# Nanobody mutants against a prophage protein

Target prophage protein: MEIINMKTIAYQTIKSIADIKLVTTSYPDTFTVYPVAIYSTQHKSHFRDSDMNELLTKWTITIDLFLDQGSLTGITNQLIAKFSAMGFSNDVGDENLSGISRVFIKFTGIVDNAMNRVYEK

Starting nanobody: EVQLVESGGGVVQPGGSLRLSCAASGFTFSNYVMYWYRQAAGIERELIASVNNKGRTRYVDSVKGRFTISRDNSENTMYLQMNSLRAEDTGLYYCTAFPNLRYADPDRENYEYWGQGTLVTVSS

Structure prediction before any mutation:
Amino acid sequence: MEIINMKTIAYQTIKSIADIKLVTTSYPDTFTVYPVAIYSTQHKSHFRDSDMNELLTKWTITIDLFLDQGSLTGITNQLIAKFSAMGFSNDVGDENLSGISRVFIKFTGIVDNAMNRVYEK
Amino acid sequence: EVQLVESGGGVVQPGGSLRLSCAASGFTFSNYVMYWYRQAAGIERELIASVNNKGRTRYVDSVKGRFTISRDNSENTMYLQMNSLRAEDTGLYYCTAFPNLRYADPDRENYEYWGQGTLVTVSS
């Protein structure tokens, strides 16, 4: 049984937020487009059945948001709403880097690959 | 407007049977995973059975072998056949729906839908 690819779903979810001008997986040497979202995903097996099918997968989705002027609060709230609706929990941090706003979001969930559901853990 | 309407609850003696139905409208039924939850008095809601959009089923151990979940995508309806009922099966039974994540619309703000519940009472 194939695991659910949360990397693809995460990209589509982040991209759906119209105010984000660039969604990518690599930090650029020079930031030229704002707001930008840089994301990554990690996953590991959480449970396998007796036939070695991976039934549950733990996923971590991290999103690093940068904005040169204004507030990331609206984008952050939209991301939290969308991933929470799927079932992910989150941790959020923010900072200002010499006038550049940064928000870091870590989404965590256990994905049921057979029932297509996310459990908070 | 999304609606999930449960029916078929009632009072039954231990060892008896009931068949619950959940009629769905307002979404593409075949793209959703469907679930039955139950809630006994003083206890949090418990997932008891699920059926994905392809018909694959899963059950908690306490109902395995006694309950059968099924769906009819042409009638937009899910069922729960409950046999060999026990007093501990008493509770409010909810039909719920969650989109298959492979088909989820990223523009949606609300993914999970719940019915109002139907009461099952198993008493001697």
């Amino acid at each position: 049984m194939e695991i659910i690819n949360m990397k693809t779903i995460a990209y589509q979810t982040i991209k759906s937020i119209a105010d984000i001008k660039l969604v990518t997986t690599s930090y650029p040497d020079t930031f030229t487009v704002y707001p930008v979202a840089i994301y990554s995903t990690q996953h590991k097996s959480h449970f396998r059945d007796s036939d070695m099918n991976e039934l549950l997968t733990k996923w971590t989705i991290t999103i690093d948001l940068f904005l040169d002027q204004g507030s990331l609060t609206g984008i952050t709230n939209q991301l939290i709403a969308k991933f929470s609706a799927m079932g992910f929990s989150n941790d959020v941090g923010d900072e200002n880097l010499s006038g550049i706003s940064r928000v870091f979001i870590k989404f965590t969930g256990i994905v049921d690959n057979a029932m297509n559901r996310v459990y908070e853990k | 407007e999304v609606q999930l309407v449960e029916s078929g609850g009632g009072v039954v003696q231990p060892g008896g049977s009931l068949r619950l139905s959940c009629a769905a409208s307002g979404f593409t039924f075949s793209n959703y995973v469907m679930y039955w939850y139950r809630q006994a008095a003083g206890i949090e809601r418990e997932l008891i059975a699920s059926v994905n959009n392809k018909g694959r089923t899963r059950y908690v151990d306490s109902v395995k072998g006694r309950f059968t979940i099924s769906r009819d995508n042409s009638e937009n309806t899910m069922y729960l056949q409950m046999n060999s009922l026990r007093a501990e099966d008493t509770g409010l039974y909810y039909c719920t729906a969650f989109p298959n994540l492979r088909y989820a619309d990223p523009d949606r703000e609300n993914y999970e839908y719940w019915g109002q519940g139907t009461l099952v009472t198993v008493s001697s």

The site combined a stretch of target strand and loop, from Asp112 to Val118, with helical surfaces around Ser16 and Lys82 to Met86, and the N-terminal tail at Ile4.

All structures and binding effects here were inferred by computation, and none was measured. Numbering is sequential along each chain. Every mutation was in the nanobody, and each mutant was built from and compared with the reference, the best design so far.

1. Tyrosine 35 to aspartate and arginine 56 to valine came first. Tyr35, in CDR1, had rested against target Arg117, and Arg56, in CDR2, against target Ala114 and Met115. Computed binding went up sharply, making this the reference. Asp35 formed a salt bridge with Arg117, while Val56 kept the old contacts. Charge pairing was a likely cause, though neither mutation was tested alone.

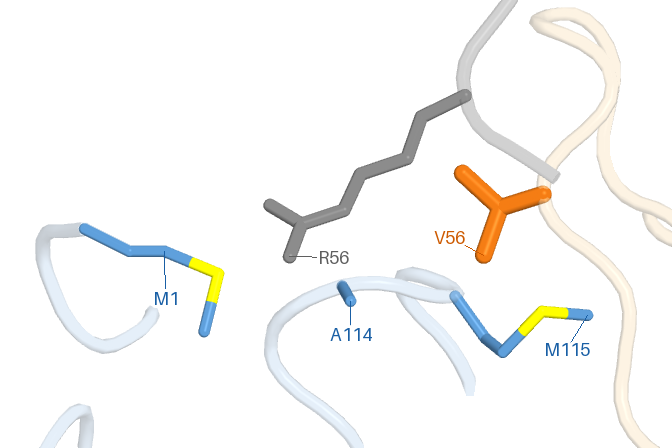
Arginine 56 to valine near target Ala114 and Met115, with the old side chain gray, the new one orange and the target blue. Throughout, dashed lines are the polar contacts of just the one model drawn; a bond that most other predictions lack is treated as absent in the text.

2. Aspartate 35 to tyrosine and valine 56 to arginine reversed those mutations, alongside asparagine 100 to serine at a CDR3 contact with target Asn116. Computed binding went down. Tyr35 hydrogen-bonded to target Arg117, probably a poor substitute for a salt bridge, and Ser100 only grazed Asn116.

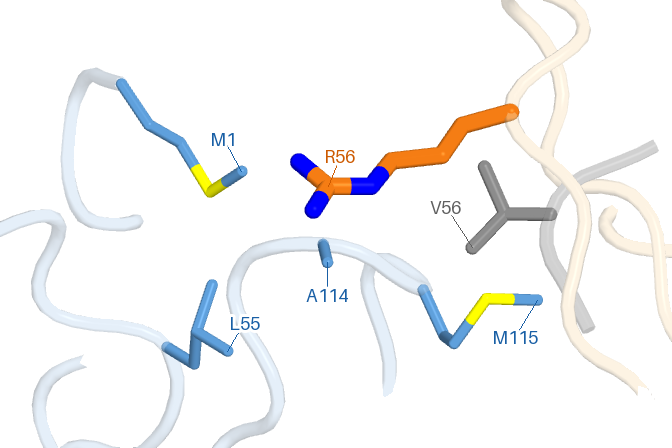
Valine 56 to arginine near target Ala114 and Met115.

3. Valine 33 to serine accompanied asparagine 52 to arginine. Val33 had touched target Arg117, while Asn52 had met target Met115 and hydrogen-bonded to the Ala114 backbone. Computed binding fell steeply. The complex could not be modelled reliably, so contacts offered no explanation.

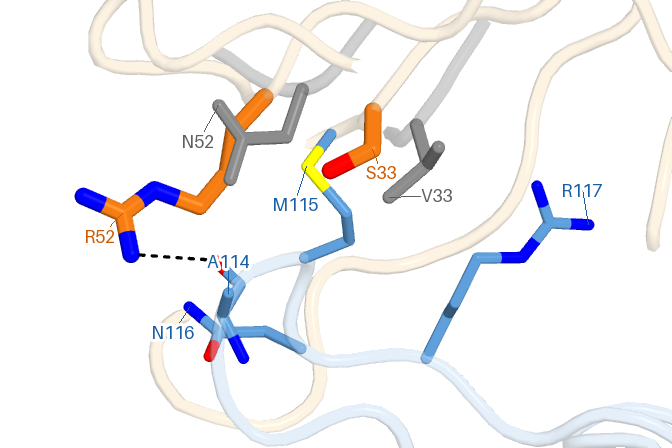
Valine 33 to serine and asparagine 52 to arginine, with target Ala114 to Arg117.

4. Valine 33 to alanine and aspartate 35 to tyrosine changed two partners of target Arg117. Computed binding went down. Ala33 scarcely reached the target, and Tyr35 lay against Met115 and Arg117. Nanobody Glu112 gained a salt bridge to Arg117, apparently without making up the loss.

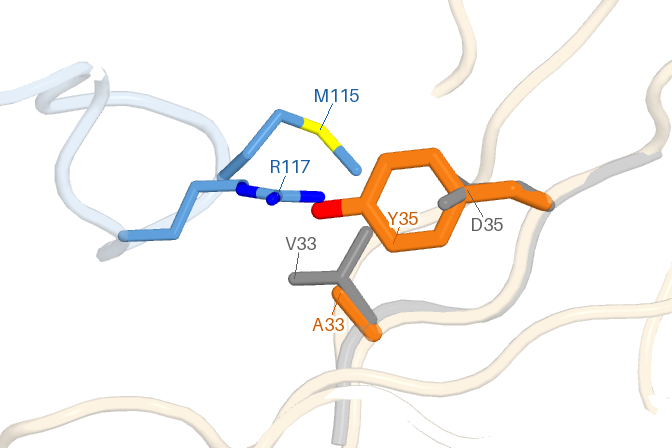
Valine 33 to alanine and aspartate 35 to tyrosine near target Met115 and Arg117, with the old nanobody overlaid on the new pose.

5. Leucine 101 to proline was paired with arginine 108 to glutamate in CDR3. Leu101 had nestled among target Ile4, Met86, Val111 and Val118, with a backbone hydrogen bond to Asn116, whereas Arg108 had only brushed target Lys82. Computed binding dropped a long way. No dependable pose emerged, but proline lacks a backbone NH and leucine's reach, and may have disrupted this patch.

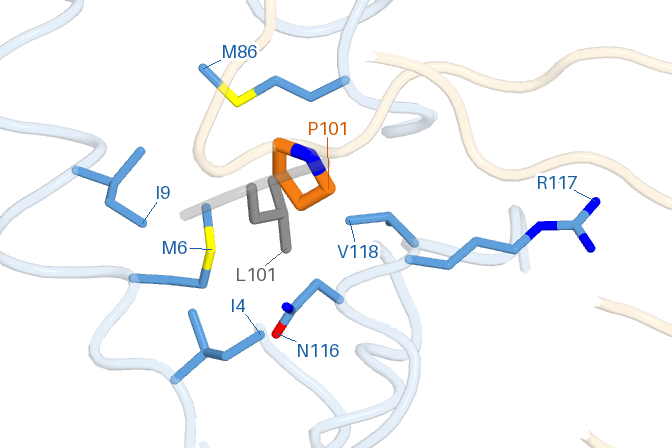
Leucine 101 to proline among target Ile4, Met86, Asn116 and Val118.

6. Aspartate 35 to tyrosine came with phenylalanine 98 to tryptophan in CDR3. Both old residues had contacted target Arg117. Computed binding went down sharply. The pose was uncertain, leaving lost charge pairing and crowding as guesses.

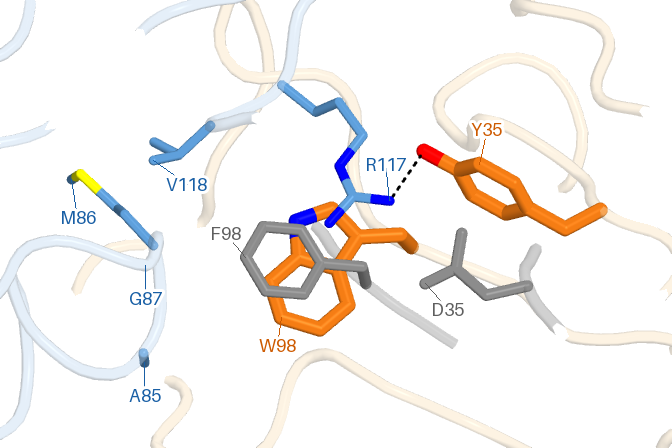
Aspartate 35 to tyrosine and phenylalanine 98 to tryptophan near target Met86 and Arg117.

7. Valine 56 to lysine joined proline 106 to glutamate. Val56 had touched target Ala114 and Met115, and Pro106, in CDR3, had met target Gln12 while its backbone hydrogen-bonded to Ser16. Computed binding declined. Lys56 kept valine's contacts, but Glu106 found no lasting partner, making it the likelier cause.

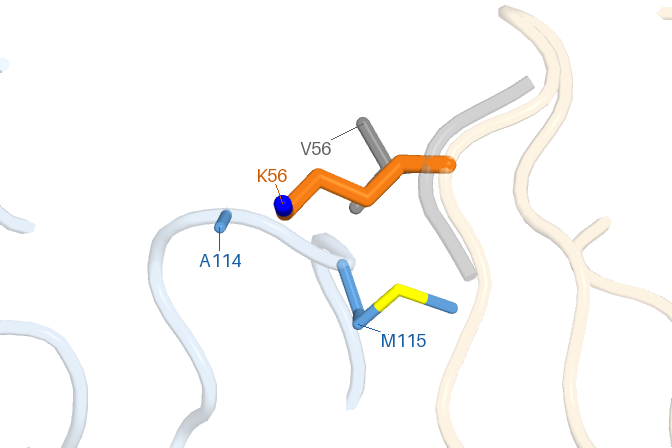
Valine 56 to lysine beside target Ala114 and Met115.

8. Asparagine 52 to tyrosine and proline 106 to histidine replaced residues hydrogen-bonded to target Ala114 and Ser16, respectively. There was a large fall in computed binding. Tyr52 leaned on target Met115 and Asn116, and His106 on Ile9 and Met86. Both hydrogen bonds were gone, and the rings seemingly could not compensate.

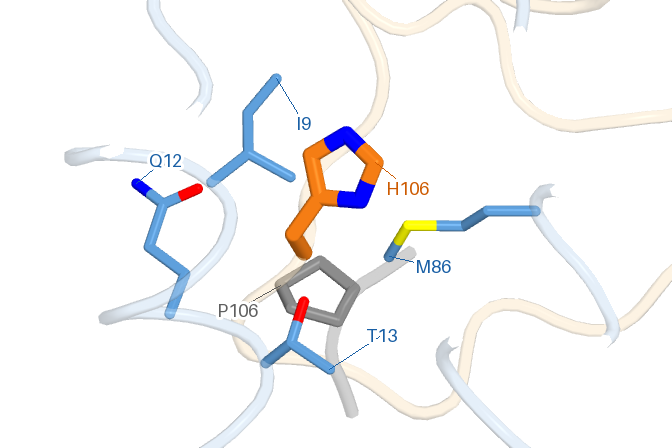
Proline 106 to histidine near target Ile9, Gln12 and Met86.

9. Phenylalanine 98 to arginine was combined with asparagine 110 to tyrosine. Phe98 had lain against target Arg117, and Asn110, in CDR3, had skimmed target Ala85. Computed binding rose greatly, and this became the reference. Tyr110 remained peripheral, but Arg98 hydrogen-bonded to the Ala85 backbone. That bond and others gained elsewhere may have outweighed its closeness to the positive Arg117.

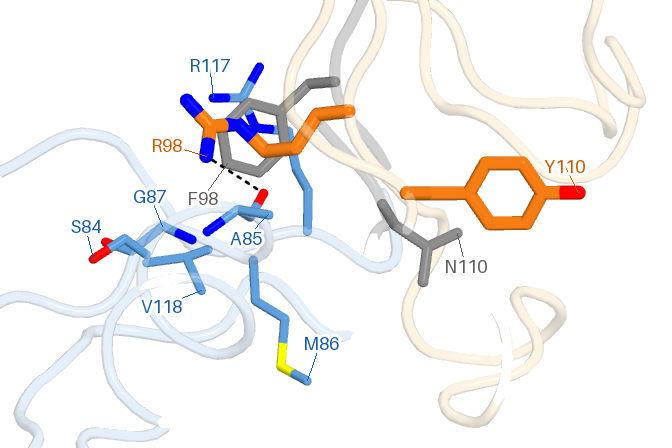
Phenylalanine 98 to arginine and asparagine 110 to tyrosine, with target Ala85 and Arg117.

10. Asparagine 100 to leucine and leucine 101 to glutamine altered two partners of target Asn116, the latter also touching Ile4 and Met86. Computed binding went down steeply. The pose shifted, and both new residues held only backbone hydrogen bonds to Asn116. Polar glutamine probably suited the hydrophobic patch poorly.

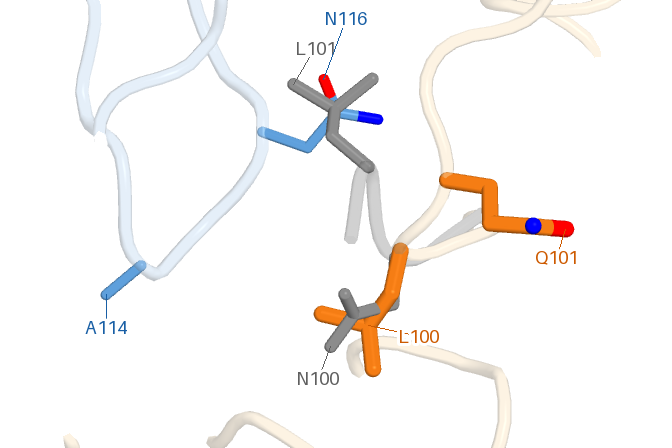
Asparagine 100 to leucine and leucine 101 to glutamine near target Ala114 and Asn116, with the old nanobody overlaid on the new pose.

11. Valine 33 to alanine and arginine 98 to tyrosine changed contacts with target Arg117 and the Ala85 backbone, respectively. Computed binding fell sharply. Ala33 made little contact, and Tyr98 engaged Arg117 instead of Ala85. Hydrogen bonds from nanobody Asn52 and Asn100 were also lost, suggesting a wider loosening.

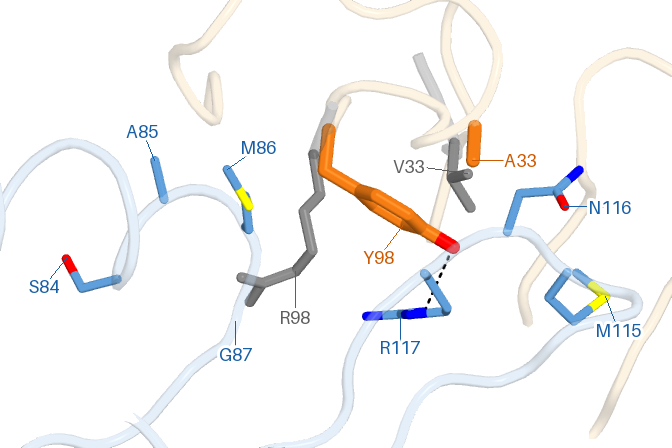
Valine 33 to alanine and arginine 98 to tyrosine near target Ala85, Met115 and Arg117.

12. Arginine 98 to serine replaced the same partner of target Ala85, while tyrosine 103 to arginine changed a CDR3 residue hardly touching target Asn116. Computed binding held about level, and the reference stayed. Ser98 made only faint contacts and Arg103 no stable ones. Perhaps being rid of the ring at 98 mattered more than having arginine.

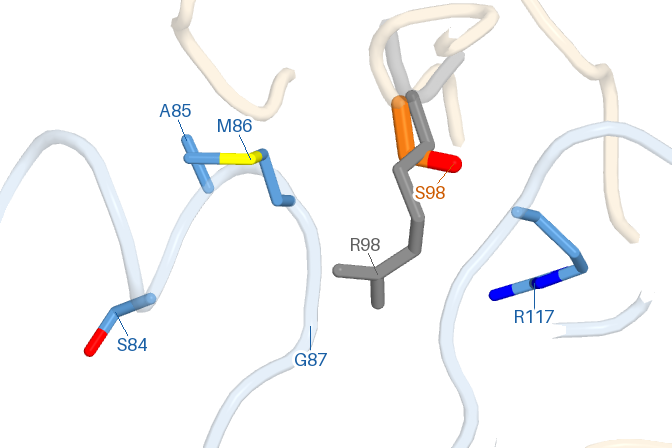
Arginine 98 to serine near target Ala85 and Arg117.

13. Valine 51 to leucine, aspartate 107 to lysine and tyrosine 110 to asparagine all affected marginal contacts: in CDR2 with target Met115, and in CDR3 with target Ser16, Lys82 and Ala85. Computed binding went up, and all three entered the reference. Leu51 stayed marginal, while Lys107 reached target Gln12 and Asn110 hydrogen-bonded to Lys82. These helix contacts plausibly helped.

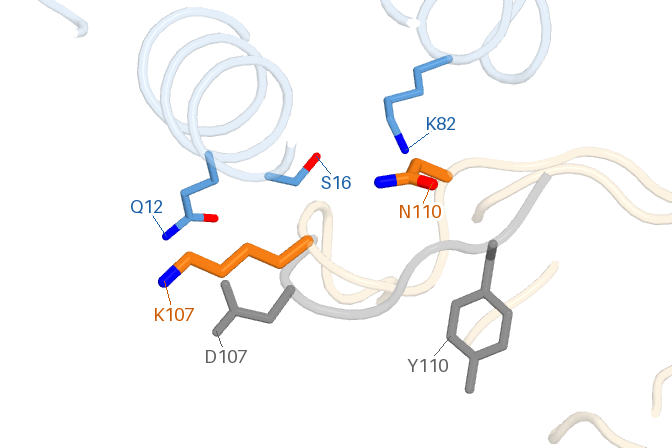
Aspartate 107 to lysine and tyrosine 110 to asparagine near target Gln12 and Lys82, with the old nanobody overlaid on the new pose.

14. Arginine 102 to glutamine accompanied proline 106 to tyrosine. Arg102, in CDR3, had touched target Ile4 and hydrogen-bonded to Asn116 and the backbones of Glu2 and Asn113. Pro106 had met target Ile9 and Gln12. Computed binding dropped heavily. Tyr106 added helix contacts, but Gln102 held none, so losing arginine's network was the likelier cause.

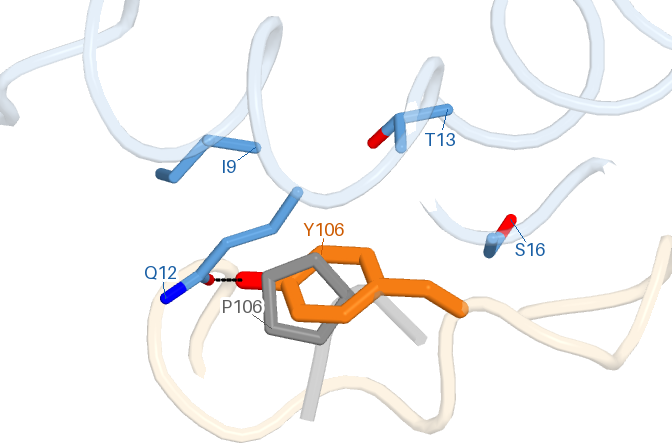
Proline 106 to tyrosine beside target Ile9, Gln12, Thr13 and Ser16.

15. Aspartate 35 to phenylalanine changed the salt-bridge partner of target Arg117, and threonine 57 to glutamine a CDR2 residue grazing target Met115. Computed binding went far down. Gln57 had no settled contact. Phe35 still touched Arg117 but could not pair with its charge, which probably mattered most.

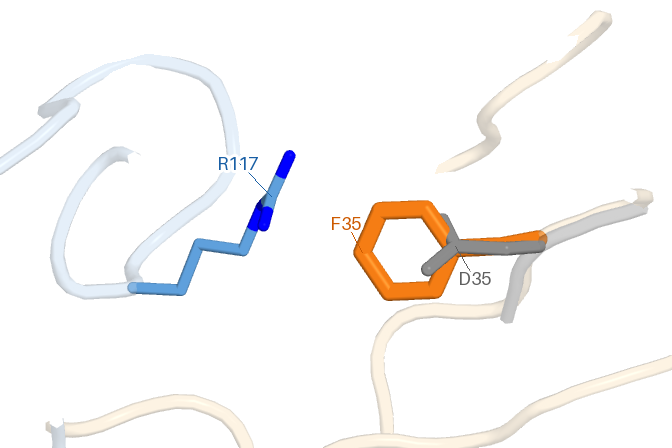
Aspartate 35 to phenylalanine beside target Arg117, with the old nanobody overlaid on the new pose.

16. Valine 56 to leucine, arginine 58 to tyrosine and arginine 102 to histidine came together. Val56 and Arg58 had contacted target Met115, Arg58 had also paired with target Asp112, and Arg102 had linked the target's tail to Asn113. Computed binding decreased greatly. No trustworthy pose was found, though losing either arginine could have been costly.

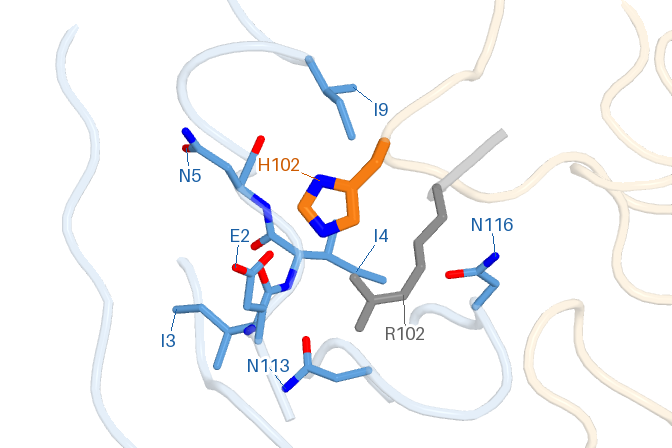
Arginine 102 to histidine near target Glu2, Ile4, Asn113 and Asn116.

17. Leucine 51 to valine was paired with tyrosine 111 to asparagine. Leu51 had only brushed target Met115, while Tyr111, in CDR3, had hydrogen-bonded to target Lys82. Computed binding went down sharply. Val51 was similarly peripheral, and Asn111 lost steady contact, probably being too short.

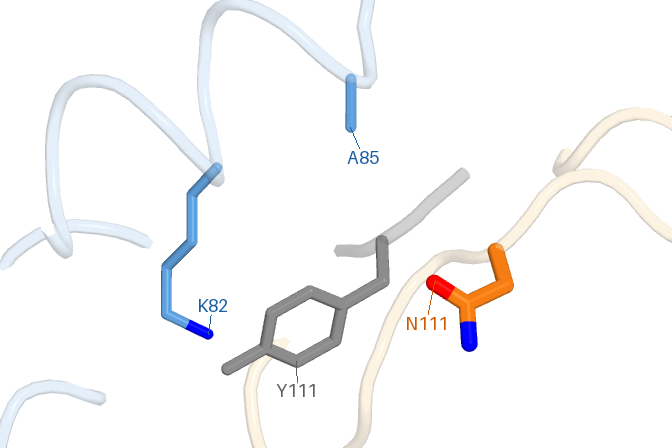
Tyrosine 111 to asparagine near target Lys82 and Ala85.

The best design overall was mutant 13: EVQLVESGGGVVQPGGSLRLSCAASGFTFSNYVMDWYRQAAGIERELIASLNNKGVTRYVDSVKGRFTISRDNSENTMYLQMNSLRAEDTGLYYCTARPNLRYADPKRENYEYWGQGTLVTVSS

It differed from the start by Asp35, Leu51, Val56, Arg98 and Lys107. Its computed binding was far higher, and its interface was confidently predicted.

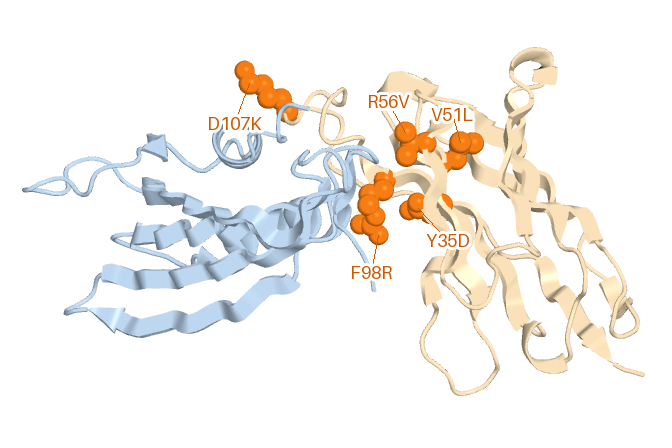
The final complex, with the target pale blue, the nanobody pale orange and side chains differing from the start as orange spheres.

The predictions favored an acidic side chain at nanobody position 35, with Val33 alongside, facing target Arg117, and a hydrophobic Leu101 against target Ile4 and Met86. They favored compact hydrogen-bonding asparagines at 52 and 100 along target Ala114 to Asn116, and long, positive arginines at 58 and 102 for target Asp112 and the tail. Against the helices, the preferred set was nanobody Pro106, Lys107, Asn110 and Tyr111, with arginine at 98, where serine also seemed tolerated. Because mutations always came in groups, each preference is an inference. With that caution, the predictions argued against aromatic rings at 35 and 98, bulky residues at 52, proline or a polar side chain at 101, and shorter side chains at 33, 102 and 111.